The target was a bacterial DUF6948 domain-containing protein.

Target sequence: MTTQQQENQQGRPVLVTTAHRGVFFGYANATDGETITLTRARLCVYWSPKLRGFMGLAAHGPDADCRIGPAADITLRAITSVVEVAAEAVARFEAAPWR

Starting minibinder, 88 residues: GVYDPPERYGRNPDIDLLARRIEEAVRNQRNLALEVEVKDIHEFYDKLEEELRKKLSPEEMRRLGMTFELEEAPEGYDRVEIEVKQFQ

Computed backbone of the complex, before any changes:
């Protein structure tokens, strides 16, 4: 058993939008390709209209009116944007209970 | 088609009906868009997920990608567009 659990860091936090798989929060090492591999990715199932779209979700992070799914590793195709997630928003994503 | 409008179910839709429609789409490997209006999105989601777990295998549930886009509607309702897609 190696100590290779995620001490190699997951990359930077991003919010990724897709043509057919919704919006994901996760950690990426490379964001310049036609696909993106995210570790500990969580589907953003829905979020409050008060956040004013996925850009607001990326800036603020989820609140109680949001539903963020459980973590998994995923390679996404048909991505439409990669959005940097603000530090305070990262904290909220990391604290959000999976549902 | 270039435009695929959602199937509209109105306010407080029958959860079992929605779940059966989603099950059909999953079994036929088709994408689906639905529109509903609900007052409590959390309660709605929980009930829908519960019904889907009764109808779909754990593998089918894992492959199911549902996303919800919420807009405010009159009288305290949320208008919800649901996109149902599947991972391979």

All structures and binding changes below were predicted by computation, not measured.

Against the starting design, which served as the first template, H42W was predicted to give a far poorer binder. His42, on the binder's second helix, had hydrogen-bonded to target Tyr46 and the Ala64 backbone while resting against Tyr46 and Asp65. The variant could not be placed reliably on the target, and the larger indole probably did not fit this polar site.

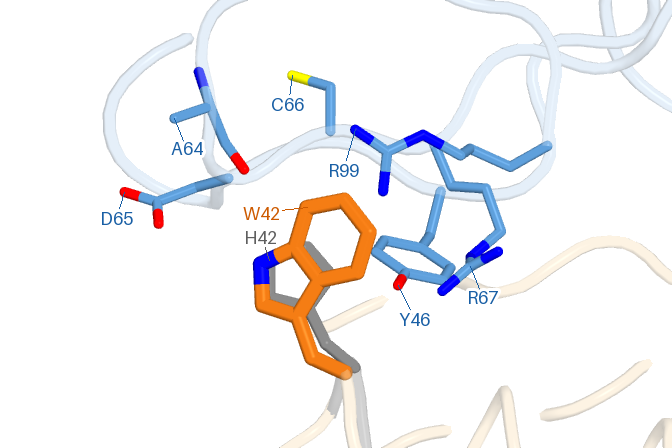
H42W overlaid on the template's pose, with the old side chain gray, the new one orange and target residues, including Tyr46, Ala64 and Asp65, blue. Only one of the repeated predictions is pictured each time, with dashes for its possible hydrogen bonds; some don't hold up in repeat predictions, and the text doesn't count them.

With F87Q installed, the binder was expected to be far inferior. Phe87, in a binder loop, had lain against target Phe24 and Ile74, and no dependable binding arrangement emerged without it. A polar amide was presumably a poor partner for these hydrophobic side chains.

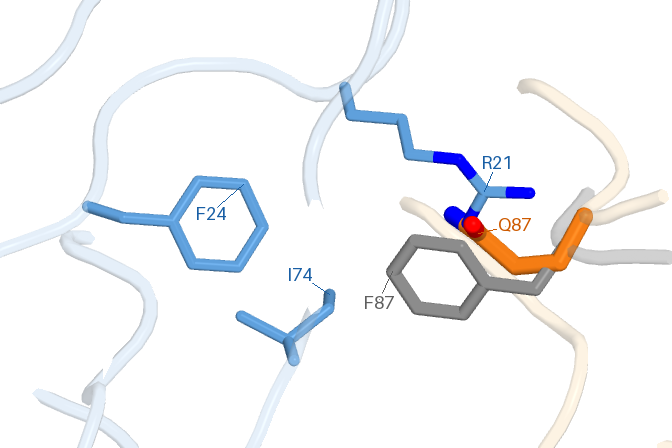
F87Q overlaid on the template's pose, near target Arg21, Phe24 and Ile74.

Introduced into the template, M66F produced a loss in predicted binding. Met66, on the binder's second strand, had only grazed target Leu43 and Val45, yet the variant's position on the target was uncertain. Such light contacts did not explain the loss.

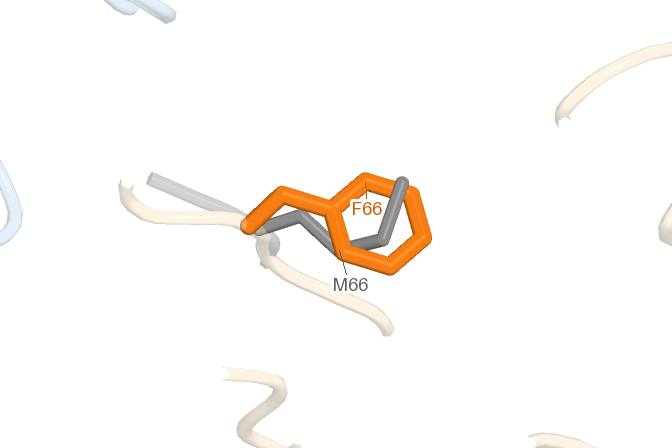
M66F, with no target residue close enough to be drawn.

K85W appeared to leave modelled affinity higher, and this variant became the template. Lys85, on the binder's third strand, had contacted target His20, whereas tryptophan also reached Gly22 and Leu43. The broad, flat indole probably covered nonpolar surface that the slender lysine had left exposed.

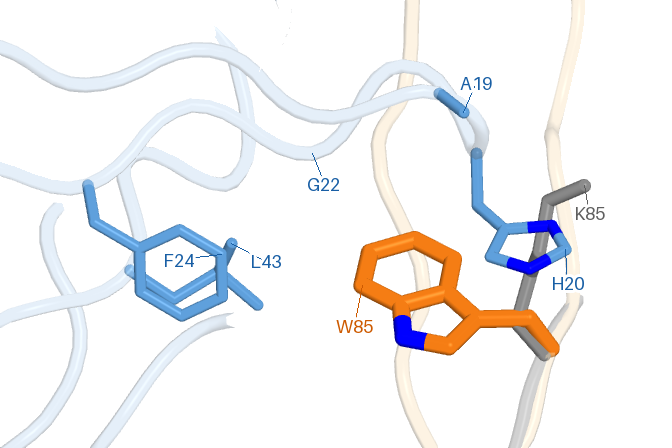
K85W beside target His20, Gly22 and Leu43.

For L70V, the predicted outcome was a loss of affinity, and the template was retained. Binder Leu70 had spanned target Tyr46 and Pro49, but the shorter valine reached only Pro49. The binder also shifted, and its Phe68 lost side-chain packing with target Val45, suggesting that leucine helped seat the second strand in this template.

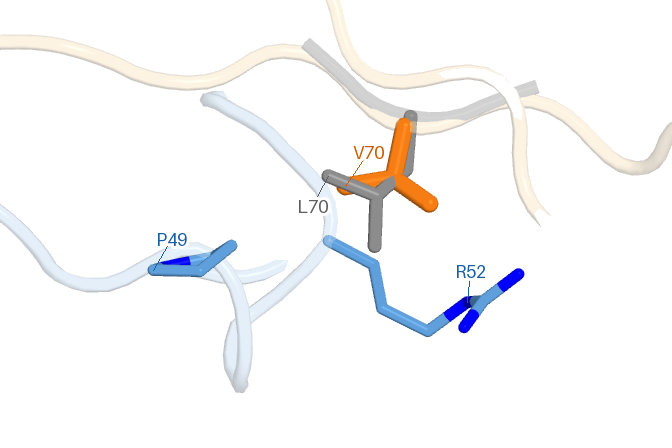
L70V near target Pro49 and Arg52, with the template overlaid on the variant's pose.

Variant Y45N, modelled against the target, showed a large loss in affinity. Tyr45, on the binder's second helix, had fitted against target Val45, Tyr46 and Arg67. Asparagine yielded no trustworthy complex, probably because it was too short and polar to replace the ring across that surface.

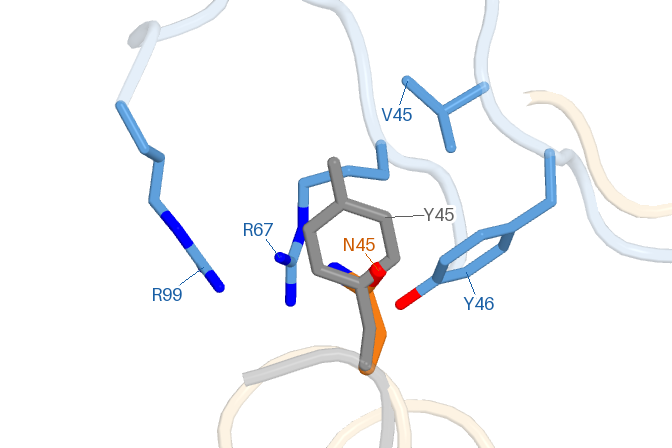
Y45N with target Val45, Tyr46, Arg67 and Arg99.

Against the template, F68L was predicted to give a better binder, and it was carried forward with K85W. Like phenylalanine, binder Leu68 made a backbone-to-backbone hydrogen bond with target Val45 and leaned on Tyr46, but it no longer packed against Val45. The smaller side chain may have fitted more easily beside the paired backbones, although the contacts alone did not explain the gain.

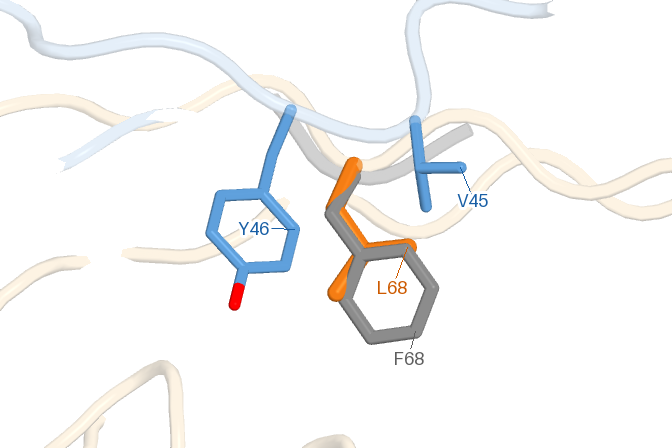
F68L beside target Val45 and Tyr46.

With M66Y installed, the binder was computed to be far inferior. Tyrosine, like methionine, made only glancing contact with target Leu43 and Val45. The interface offered no clear cause, though a rigid ring may have been hard to accommodate within the binder itself.

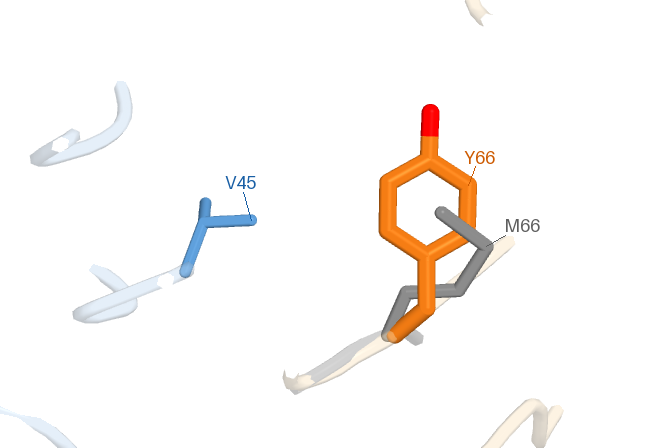
M66Y near target Val45.

Introducing H42Q produced a loss in modelled binding. Glutamine merely brushed target Tyr46, giving up the histidine's hydrogen bonds to Tyr46 and the Ala64 backbone and its contact with Asp65. Together with H42W, this suggested that the site depended on the size and geometry of the imidazole ring, since hydrogen-bonding capacity alone did not suffice.

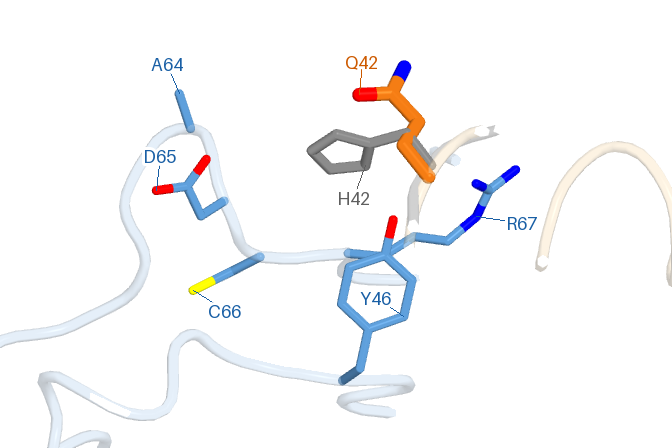
H42Q among target Tyr46, Ala64 and Asp65.

W85T appeared to leave predicted affinity far lower. Threonine scarcely reached target His20 and lost the tryptophan's contacts with Gly22 and Leu43. Elsewhere, binder Thr67 lost its hydrogen bond to the target Arg21 backbone and its contact with Trp47, and binder Glu72 parted from target Pro49. A large residue at position 85 may therefore have steadied the second strand as well.

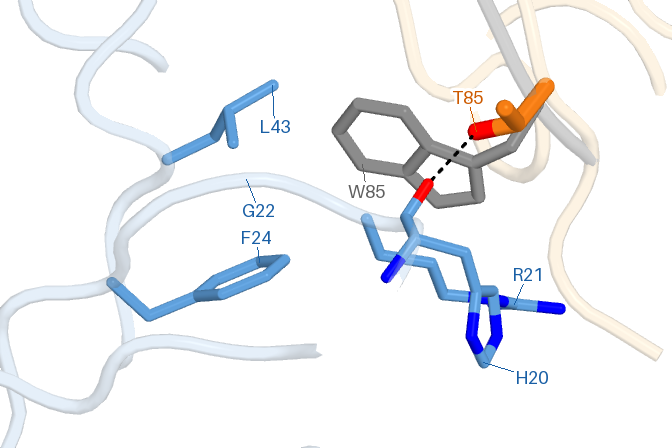
W85T with target His20, Gly22 and Leu43.

The predicted outcome for F87N was a loss of affinity. Asparagine only skimmed target Phe24 and Ile74, which phenylalanine had packed against, and binder His42 lost its hydrogen bond to the target Ala64 backbone. Both amides tried at position 87 thus fared poorly, consistent with a patch that preferred a sizeable hydrophobic partner.

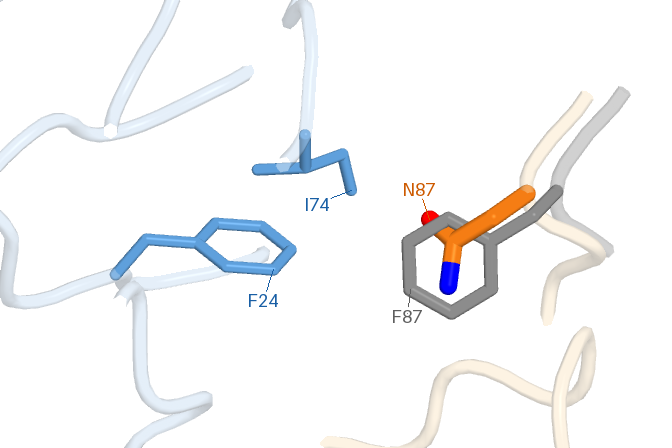
F87N beside target Phe24 and Ile74.

Variant Y3F, modelled against the target, showed essentially no change in affinity and was not adopted. Neither tyrosine nor phenylalanine at this binder loop position held a persistent contact with the target, so the hydroxyl seemed to contribute little in this template.

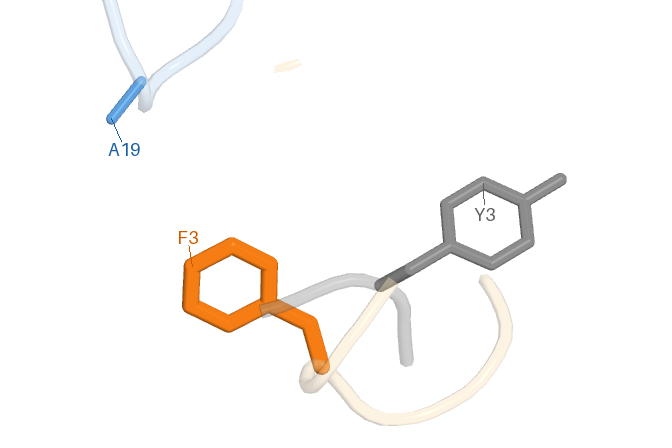
Y3F near target Ala19, with the template overlaid on the variant's pose.

Relative to the template, L70F was predicted to give a poorer binder. Phenylalanine kept the leucine's contacts with target Tyr46 and Pro49 and added Trp47 and Ser48. However, binder His42 lost its hydrogen bond to the target Ala64 backbone, binder Thr67 its contact with target Trp47, and binder Glu69 its salt bridge to target Arg21. The bulkier ring apparently gained local packing at the expense of the surrounding interface.

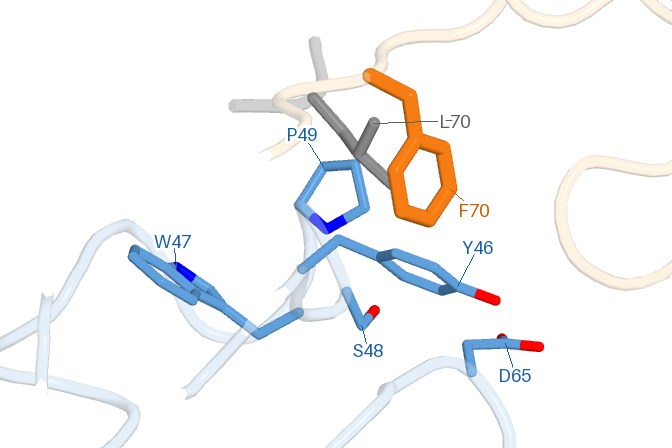
L70F against target Tyr46, Trp47, Ser48 and Pro49.

With M66I in place, the binder was expected to be inferior. Isoleucine stayed at the fringe of target Leu43 and Val45, as methionine had, so the contacts again gave no explanation. Since aromatic and branched replacements all did worse, the flexible, unbranched shape of methionine may have mattered.

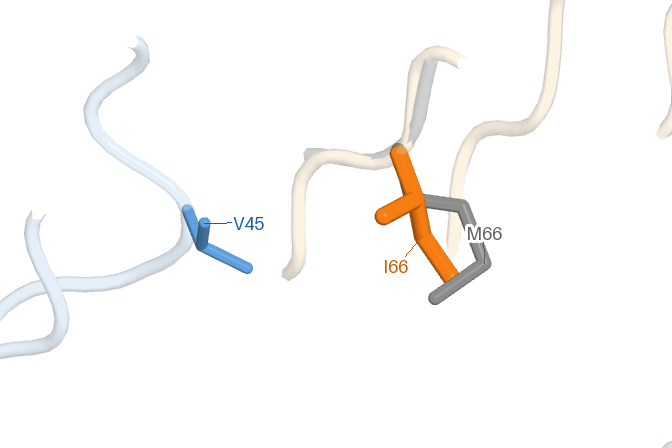
M66I near target Val45.

Introduced into the template, L68Y produced a large loss in predicted binding. Tyrosine kept the backbone hydrogen bond with target Val45 and the contact with Tyr46, and restored packing against Val45. Binder Thr67 came to rest on target Arg21 but lost its hydrogen bond to that backbone and its contact with Trp47, while binder Trp85 separated from target Gly22. Both aromatic residues at position 68 trailed leucine, suggesting that a ring was too bulky here.

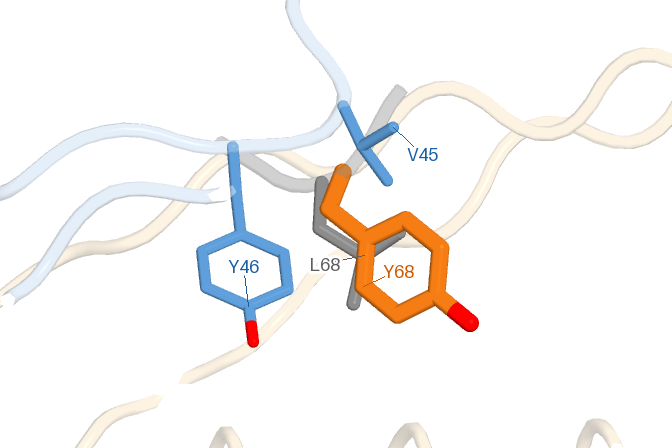
L68Y beside target Val45 and Tyr46.

E83Y appeared to leave computed affinity far higher, and the mutation joined the template. Glu83, on the binder's third strand, had both packed against target Arg21 and formed a salt bridge with it, whereas tyrosine kept only the packing. The binder's N-terminus also engaged, with Val2 contacting target Ala19 and His20, and binder Tyr3 hydrogen-bonding to the His20 backbone. Aromatic rings pair well with arginine, and this, together with the new contacts, probably outweighed the lost salt bridge.

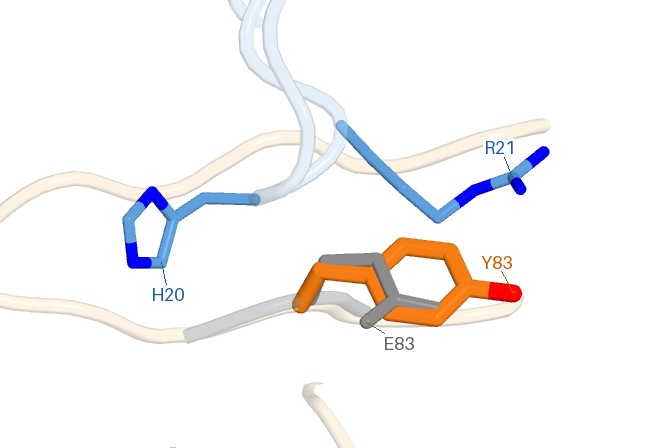
E83Y with target His20 and Arg21.

For L70V on this updated template, the predicted outcome was little or no change in affinity, and leucine was kept. Valine again held target Pro49 and lost Tyr46, while binder Tyr3 gained a contact with target Arg21. The contrast with the earlier loss suggested that the cost of shortening this side chain depended on the rest of the interface, which now included both F68L and E83Y.

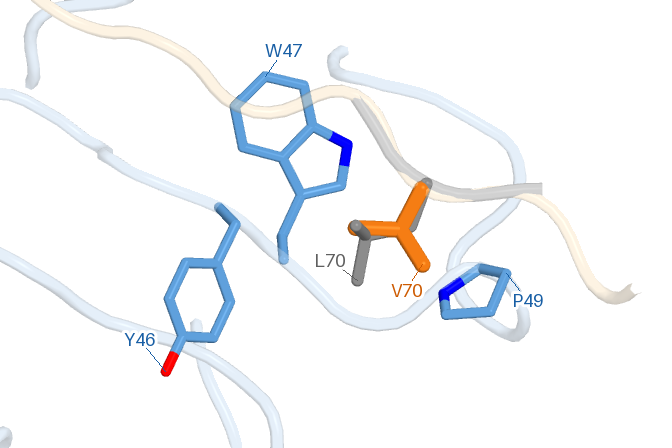
L70V near target Tyr46, Trp47 and Pro49.

The best design carried F68L, E83Y and K85W. It was predicted to bind far better than the starting design, and its interface was modelled with confidence.

Final sequence: GVYDPPERYGRNPDIDLLARRIEEAVRNQRNLALEVEVKDIHEFYDKLEEELRKKLSPEEMRRLGMTLELEEAPEGYDRVEIYVWQFQ

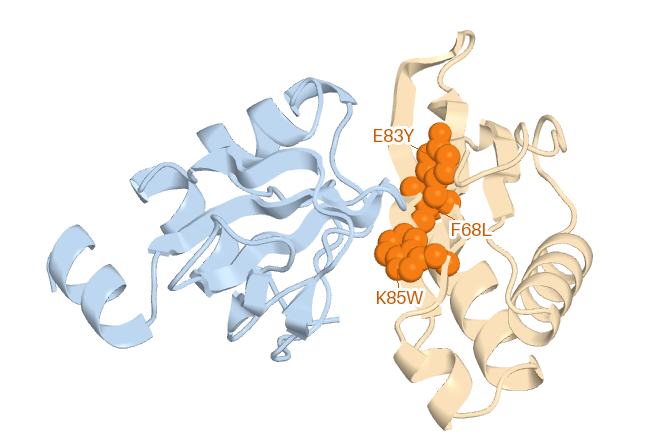
The final complex, with the target pale blue, the binder pale orange and side chains that differ from the start as orange spheres.

Overall, the predictions favored a binder that surrounded target Val45 and Tyr46 with a helix and a strand. On the helix, they favored histidine at position 42 for its hydrogen bonds and tyrosine at 45 for broad packing. Binder Asp46 and Glu49 formed salt bridges with target Arg67 but were not varied. On the strand, they favored leucine at 68, whose backbone paired with target Val45, methionine at 66, and leucine at 70, with valine tolerated in the final template. Across target His20, Arg21, Phe24 and Ile74, they favored aromatic binder residues: Tyr83, Trp85 and Phe87.

The predictions disfavored smaller polar side chains at binder positions 45, 85 and 87, both replacements of His42, isoleucine at 66, and aromatic rings at 66, 68 and 70. Added bulk was favored at 83 and 85, where the wider interface held, but not at 68 or 70, where new contacts came at the cost of existing hydrogen bonds.